# Redesigning a nanobody against Rof

The target was Rof, a transcriptional antiterminator from Gammaproteobacteria.

Target sequence: MNDDSYTPIDCGVHDQLELACMRGLAMRLTTESECLTGVPLTTRTSPERAEWLVFQLASGKREIRLDHIRKLEPLDGRQTSEPIVFAPQR

Starting nanobody: QVQLQESGGGLVQAGGSLRLSCAASGSVSGVLIEGWYRQAPGKEREFVAAIYRDGYPEYADSVKGRFTISRDNAKNTVYLQMNSLKPEDTAVYYCAVIKRFNPDIRYWGQGTQVTVSS

Backbone model:
């Protein structure tokens, strides 16, 4: 029936996330409930077609569903980059 | 691969200070995170402090304000300055690195004992 579990994110945001994973720099991840420091490594898709960010913290590895992420922003401003603001597709 | 050698551990009275060093040699390219972890007898290894490739430091809540991590890139050495030491800080301290392309593999040093007497 209707899925209320996962809302896909915008394709442009997904592209920005892929680039961030390739760069491998420390970033601040803001979700609905927490703020984490770590490195985006890759994404994966669960069997129900939800996408998850694999986020490497120094303390451990986390997987965060993309539609729970509000923002991913760099901590080191050496390269020109803007925060990635997540907006689920309708 | 990468080899890590810790030094600087020892016995110190509560309130004292120690500085740990972690010298890296071998294949040091691709290091993403360099960190310190500790394990007390009968407990699981826990995170203490880390420094990311771009120099950003992160600390466990239990050591914030007392411990400082730093890196000397010319020497491939990471330091942990430990001030205001408490008996609860007693543990074997391990240096570790995480590499970008092998993130499931943590490369560990041999460990150095820190003992804080009351």
């Amino acid at each position: 029936m209707n899925d209320d579990s996962y809302t896909p994110i915008d394709c442009g945001v997904h592209d920005q996330l892929e680039l961030a994973c390739m760069r491998g720099l420390a970033m601040r991840l803001t979700t609905e409930s927490e703020c984490l420091t770590g490195v985006p490594l890759t994404t994966r898709t669960s069997p129900e077609r939800a996408e998850w960010l694999v986020f490497q913290l120094a303390s451990g590895k986390r997987e965060i569903r993309l539609d729970h992420i509000r923002k991913l922003e760099p901590l080191d401003g050496r390269q020109t980059s803007e925060p990635i603001v997540f907006a689920p597709q309708r | 691969q990468v080899q890590l050698q810790e030094s600087g551990g020892g016995l110190v009275q509560a309130g004292g200070s120690l500085r740990l060093s972690c010298a890296a040699s071998g294949s040091v390219s691709g290091v993403l995170i360099e960190g310190w972890y500790r394990q007390a007898p009968g407990k699981e290894r826990e995170f203490v402090a880390a420094i990311y490739r771009d120099g950003y430091p992160e600390y466990a809540d239990s050591v914030k304000g007392r411990f400082t991590i730093s890196r000397d890139n010319a020497k491939n050495t990471v330091y942990l300055q430990m001030n205001s030491l408490k008996p609860e800080d007693t543990a074997v301290y391990y240096c570790a690195v995480i590499k970008r392309f092998n993130p499931d593999i943590r490369y560990w040093g041999q460990g150095t004992q820190v003992t804080v007497s009351s």

Nothing here was measured; structures and outcomes alike were computational predictions.

## The binder's contacts with Rof V39 and K61

We began with L32I/D104K, numbering residues sequentially along each chain. In the nanobody's CDR1, L32 rested against Rof V39, while D104 in CDR3 formed a salt bridge with Rof K61. The pair was predicted to be neutral, so the starting design remained the incumbent, the design to beat. I32 kept the contact with V39, and binder I33 joined it, but K104 only grazed K61. Perhaps the salt bridge was worth little, or the added packing made up for it.

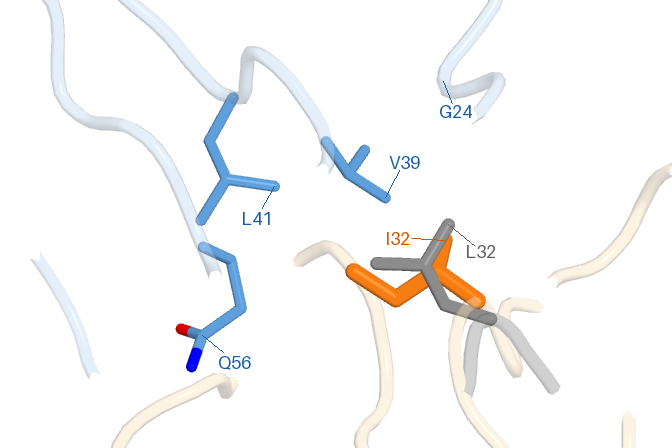
L32I beside Rof G24, V39, L41 and Q56, with the old side chain gray, the new one orange and the target's residues blue. In every panel, a dashed line is a polar contact in that particular model; a bond that most other predictions lack is treated as absent in the text.

## CDR2 and the target strand at T37 to V39

Next came Y52N/R53Y. Binder Y52 lay across Rof A26, T37, G38 and V39 and hydrogen-bonded to the T37 backbone, while its neighbor R53 bonded to the backbone of Rof R23. This mutant ranked far worse. It could not be placed reliably on the target, so we had no new contacts to inspect. Losing either the broad ring or the arginine's hydrogen bond could have been responsible.

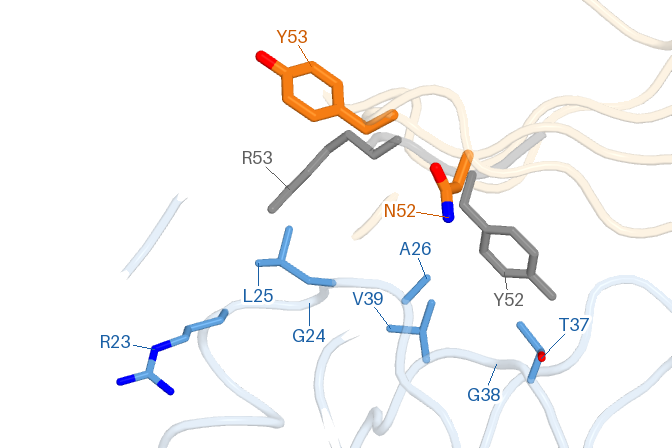
Y52N/R53Y laid onto the earlier design's pose, near Rof R23 to A26 and T37 to V39.

Y52S/R100Y replaced the same tyrosine along with CDR3's R100, which hydrogen-bonded to the backbone of Rof M22. It came out behind in the prediction. The pose shifted, with S52 only brushing Rof T37 and L75, and Y100 leaning on Rof L25. New contacts formed with Rof R28, L57 and L75, but the binder lost some CDR1 packing and the R53 hydrogen bond. Serine may have been too small to hold the loop in place.

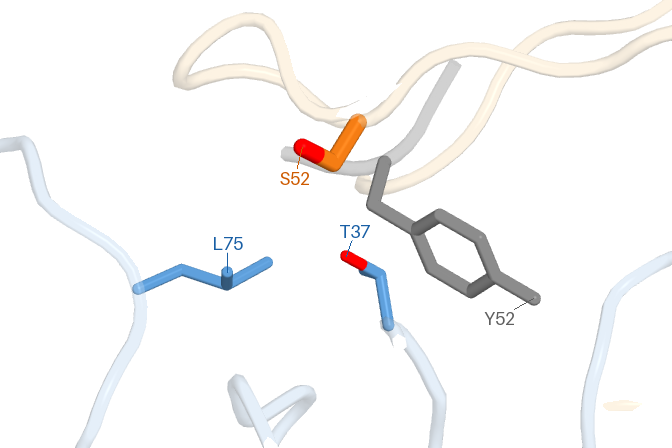
Y52S near Rof T37 and L75, with the old binder laid onto the new pose.

In I33P/R53S/D54L, the binder residues replaced were I33, which touched Rof Q56 and A58; R53, with its backbone bond; and D54, which sat near the like charge of Rof D76. The combination was predicted to be strongly deleterious, and no dependable pose emerged. Any relief of repulsion may have been outweighed by proline distorting CDR1 or serine falling short of the target's backbone.

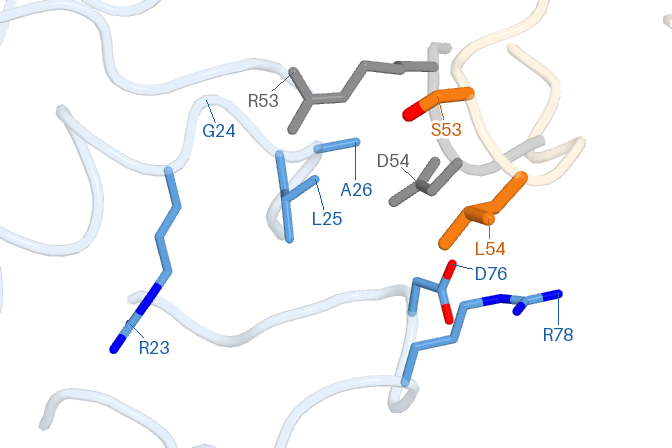
D54L and R53S laid onto the earlier design's pose, near Rof R23 to A26, D76 and R78.

L32I/Y52M changed two binder residues that both met Rof V39. The mutant fell far behind in the prediction, without a trustworthy pose. Because L32I had been tolerated in the first mutant, suspicion fell on methionine, which is hydrophobic but offers neither tyrosine's flat face nor its hydroxyl.

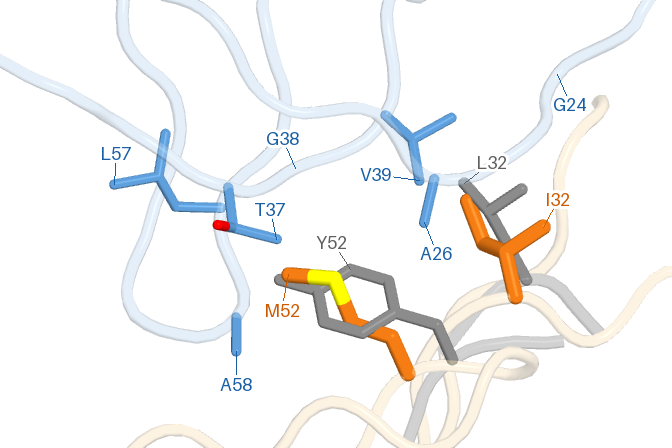
Y52M and L32I, with target residues including A26, T37, G38 and V39.

## Around Rof L41, Q56 and the helix at M22

V28T/I98F paired a CDR1 position that had no steady hold on the target with CDR3's I98, which lay against Rof Q56. It ranked better and became the incumbent. T28 likewise made no lasting contact, but F98 reached Rof L41 as well as Q56. Binder I33 took over from L32 on Rof V39, and binder P103 let go of L41. The larger ring plausibly filled this patch more fully, although its effect was not separated from that of V28T.

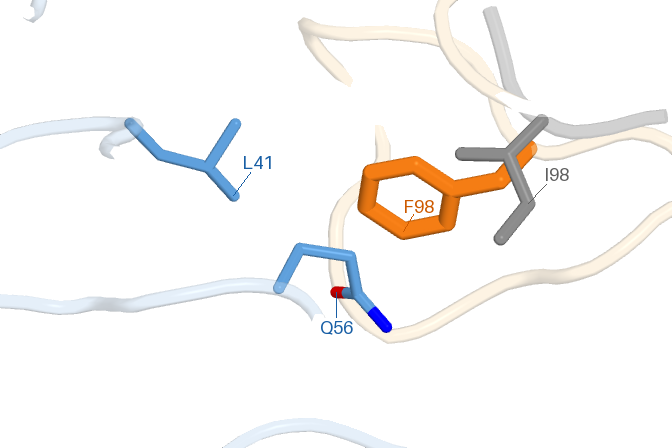
I98F beside Rof L41 and Q56.

On that background came G55T/R100K. Binder G55 skimmed Rof R78, and R100 now hydrogen-bonded to the backbone of Rof C21. These changes were predicted to diminish binding and were dropped. Yet T55 bonded to R78, K100 to the Rof M22 backbone, and binder Y52 once again to the Rof T37 backbone. The contacts did not explain the result; perhaps the CDR2 turn needed glycine's flexibility.

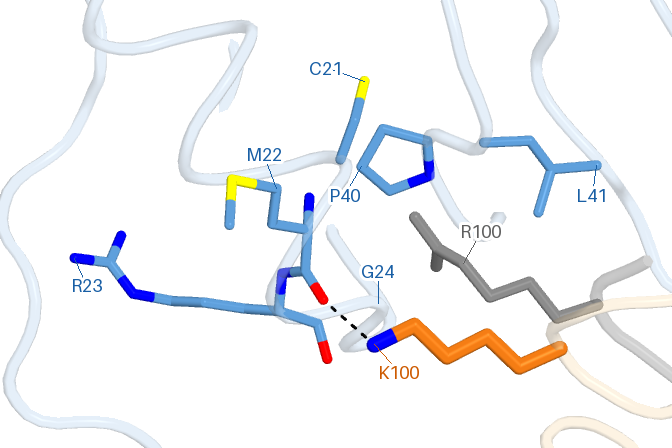
R100K near Rof C21 to G24, P40 and L41.

## CDR2 and the target loop at L25

D54N/P57L altered two lightly engaged CDR2 residues: D54 was just within reach of Rof L25, A26 and R78, and P57 of R78 alone. The mutant came out ahead in the prediction, and both changes joined the incumbent. N54 settled against Rof L25, while the binder's L57 found no steady partner. A neutral amide may have suited that leucine, and the nearby acidic Rof D76, better than a carboxylate did. Removing the proline could also have mattered.

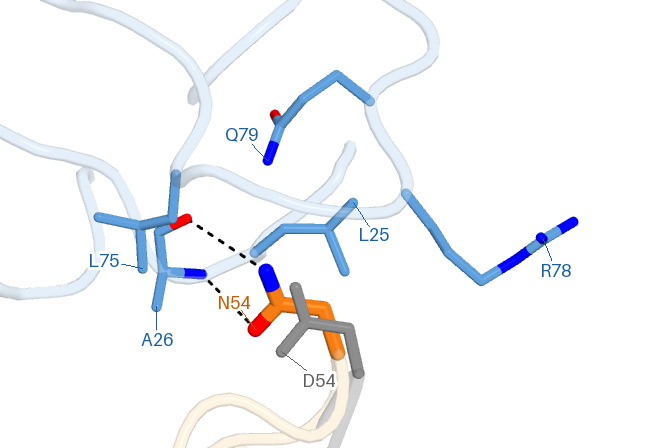
D54N among Rof L25, A26, L75, R78 and Q79.

Y52I/N54W then replaced that asparagine on Rof L25, together with the tyrosine covering Rof A26, G38 and V39. Predicted binding diminished sharply, and the placement was uncertain. A branched isoleucine was probably a poor substitute for a ring lying over glycine, and tryptophan may have crowded the loop.

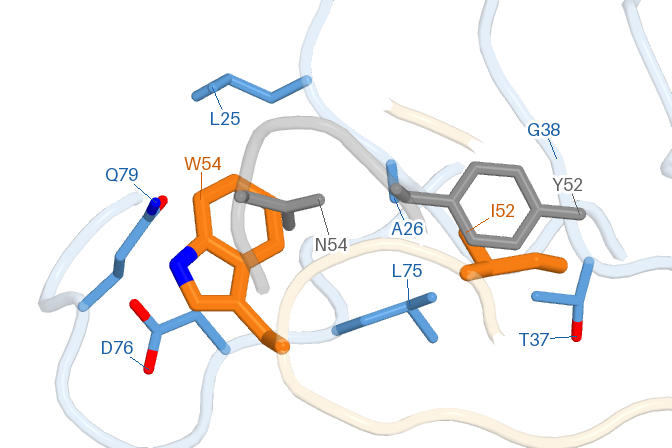
Y52I/N54W, with target residues including L25, A26, T37, G38 and L75.

## The binder's loops across Rof G24, T37 and Q56

R53T/F98L involved the binder's hydrogen bond to the Rof R23 backbone and its ring on Rof L41 and Q56. It ranked much worse than the incumbent. T53 made only glancing contact with Rof G24 and L25, and L98 kept Q56 but not L41. Several surrounding contacts reverted to their starting arrangement, and binder I33 also left Q56. Both new side chains seemed too small to do their predecessors' jobs.

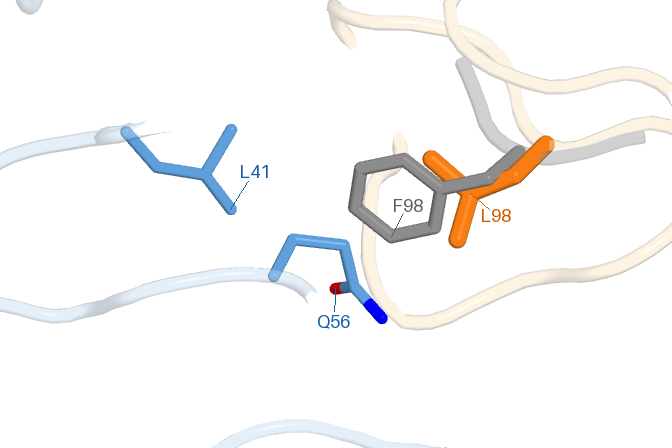
F98L beside Rof L41 and Q56.

With N54H/E58R, the changes fell on binder N54, against Rof L25, and E58, at the fringe of Rof T37 and A58. The prediction put this mutant far behind. With no reliable pose, we could not tell whether the bulkier histidine or the charge reversal was more to blame.

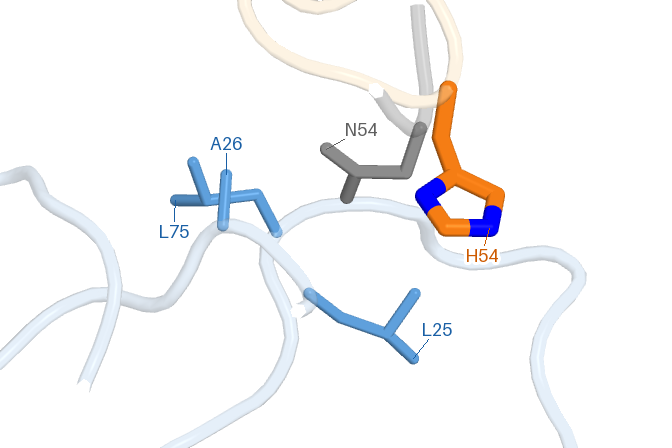
N54H near Rof L25, A26 and L75.

Y56R/F98S exchanged two of the binder's rings: Y56, seated on Rof A26, T37 and L75, and F98, on Rof L41 and Q56. The predicted effect was severely deleterious, and the model offered no convincing complex. A charged arginine and a small, polar serine were presumably ill suited to these partly hydrophobic surfaces.

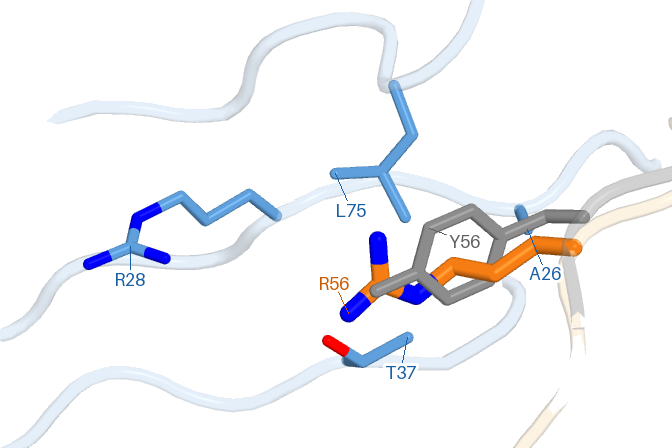
Y56R among Rof A26, R28, T37 and L75.

In R53W/P103L, the arginine bonded to the Rof R23 backbone was changed alongside a CDR3 proline that no longer held any steady contact. This pair ranked far worse. W53 did lie against Rof G24 and L25 and bond to the G24 backbone, while L103 stayed unengaged. Those contacts hardly accounted for so large a drop. Arginine's charge or its particular hydrogen bond may have mattered, or proline may have been shaping CDR3.

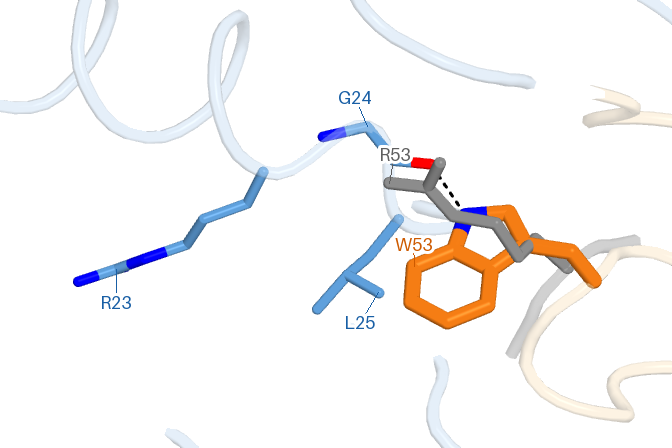
R53W beside Rof R23, G24 and L25.

L32R/F98Y took binder L32, by now only brushing Rof G24, V39 and L41, and the phenylalanine on Rof L41 and Q56. It was predicted to diminish binding greatly. R32 pressed against G24 and V39. Y98 touched and hydrogen-bonded to Q56 but gave up L41, and binder R106 lost its bond to the Rof L57 backbone. As with leucine at 98, losing L41 accompanied a poor result, though placing a charge beside V39 could have been just as costly.

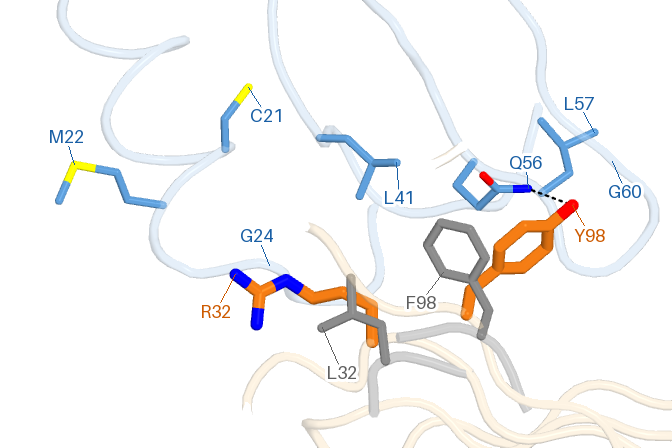
L32R/F98Y, with target residues including G24, L41, Q56 and L57.

L32F/Y52M revisited that loosely engaged binder leucine and the tyrosine over Rof A26, G38 and V39. It came out a long way behind in the prediction, with no settled pose. Phenylalanine may have been too bulky, but every mutant lacking Y52 had ranked worse, which made the missing tyrosine the simpler explanation.

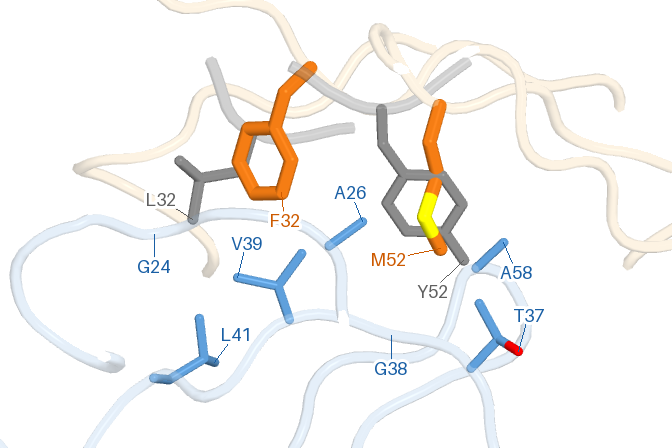
Y52M and L32F, with target residues including G24, A26, G38, V39 and L41.

## CDR3 and the target loop at A58

F101S/I105R/R106W lay entirely within CDR3. Neither F101 nor I105 had a steady target contact, whereas R106 hydrogen-bonded to the backbone of Rof L57 and A58. The trio was predicted to boost binding and was carried forward. W106 rested on A58 in place of those bonds, S101 and R105 remained unengaged, and binder I33 lost its contact with Rof Q56. Covering the alanine with a broad ring may have paid off, as may making two unengaged hydrophobic residues polar.

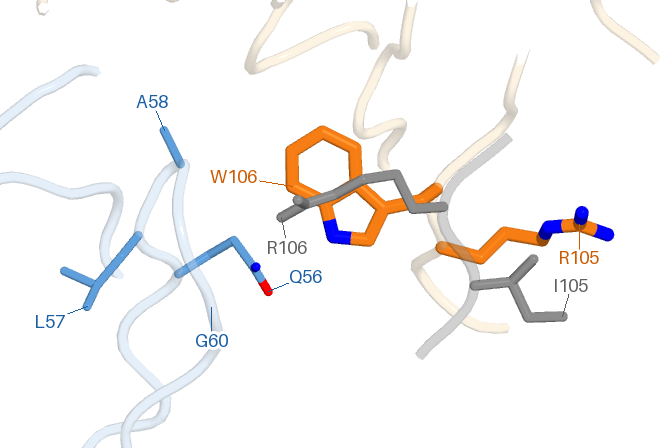
R106W and I105R near Rof Q56, L57, A58 and G60.

## The interface as a whole

The best design carried V28T/D54N/P57L/I98F/F101S/I105R/R106W. It ranked far better than the start, and its interface was predicted with confidence.

Final nanobody: QVQLQESGGGLVQAGGSLRLSCAASGSTSGVLIEGWYRQAPGKEREFVAAIYRNGYLEYADSVKGRFTISRDNAKNTVYLQMNSLKPEDTAVYYCAVFKRSNPDRWYWGQGTQVTVSS

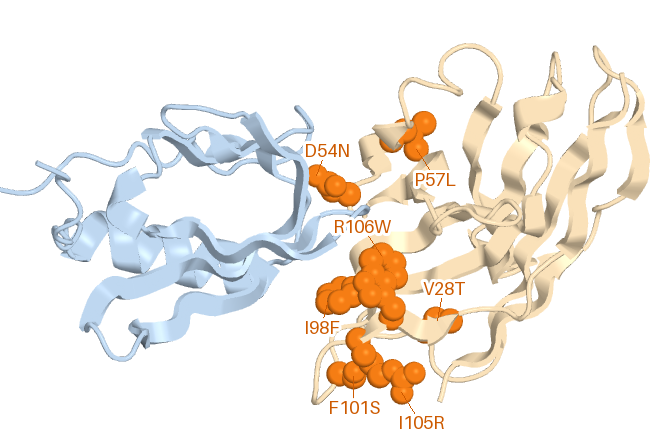
The whole final complex, with Rof pale blue, the nanobody pale orange and the side chains that differ from the start as orange spheres.

So what did Rof want from a binder? Since changes always came in groups, each lesson was an inference. The predictions favored aromatic side chains on the target's small and hydrophobic residues: binder Y52 over A26 and T37 to V39, Y56 on A26, T37 and L75, F98 spanning L41 and Q56, and W106 on A58. Binder I33 and the untested framework residues Y37 and F47 also gathered around Rof A58.

Toward the target's helix, the predictions favored keeping binder R53 and R100, long hydrogen-bond donors that reached the backbone of Rof C21 to R23, with a compact, neutral N54 against Rof L25. The salt bridge to Rof K61 appeared dispensable.

They disfavored mutants that removed the binder's rings at 52, 56 or 98, replaced the arginines at 53 or 100, put bulky residues at 32 or 54, or added a hydroxyl to F98. New hydrogen bonds were no guarantee of a better rank; the favored designs extended their packing while keeping those rings and arginines in place.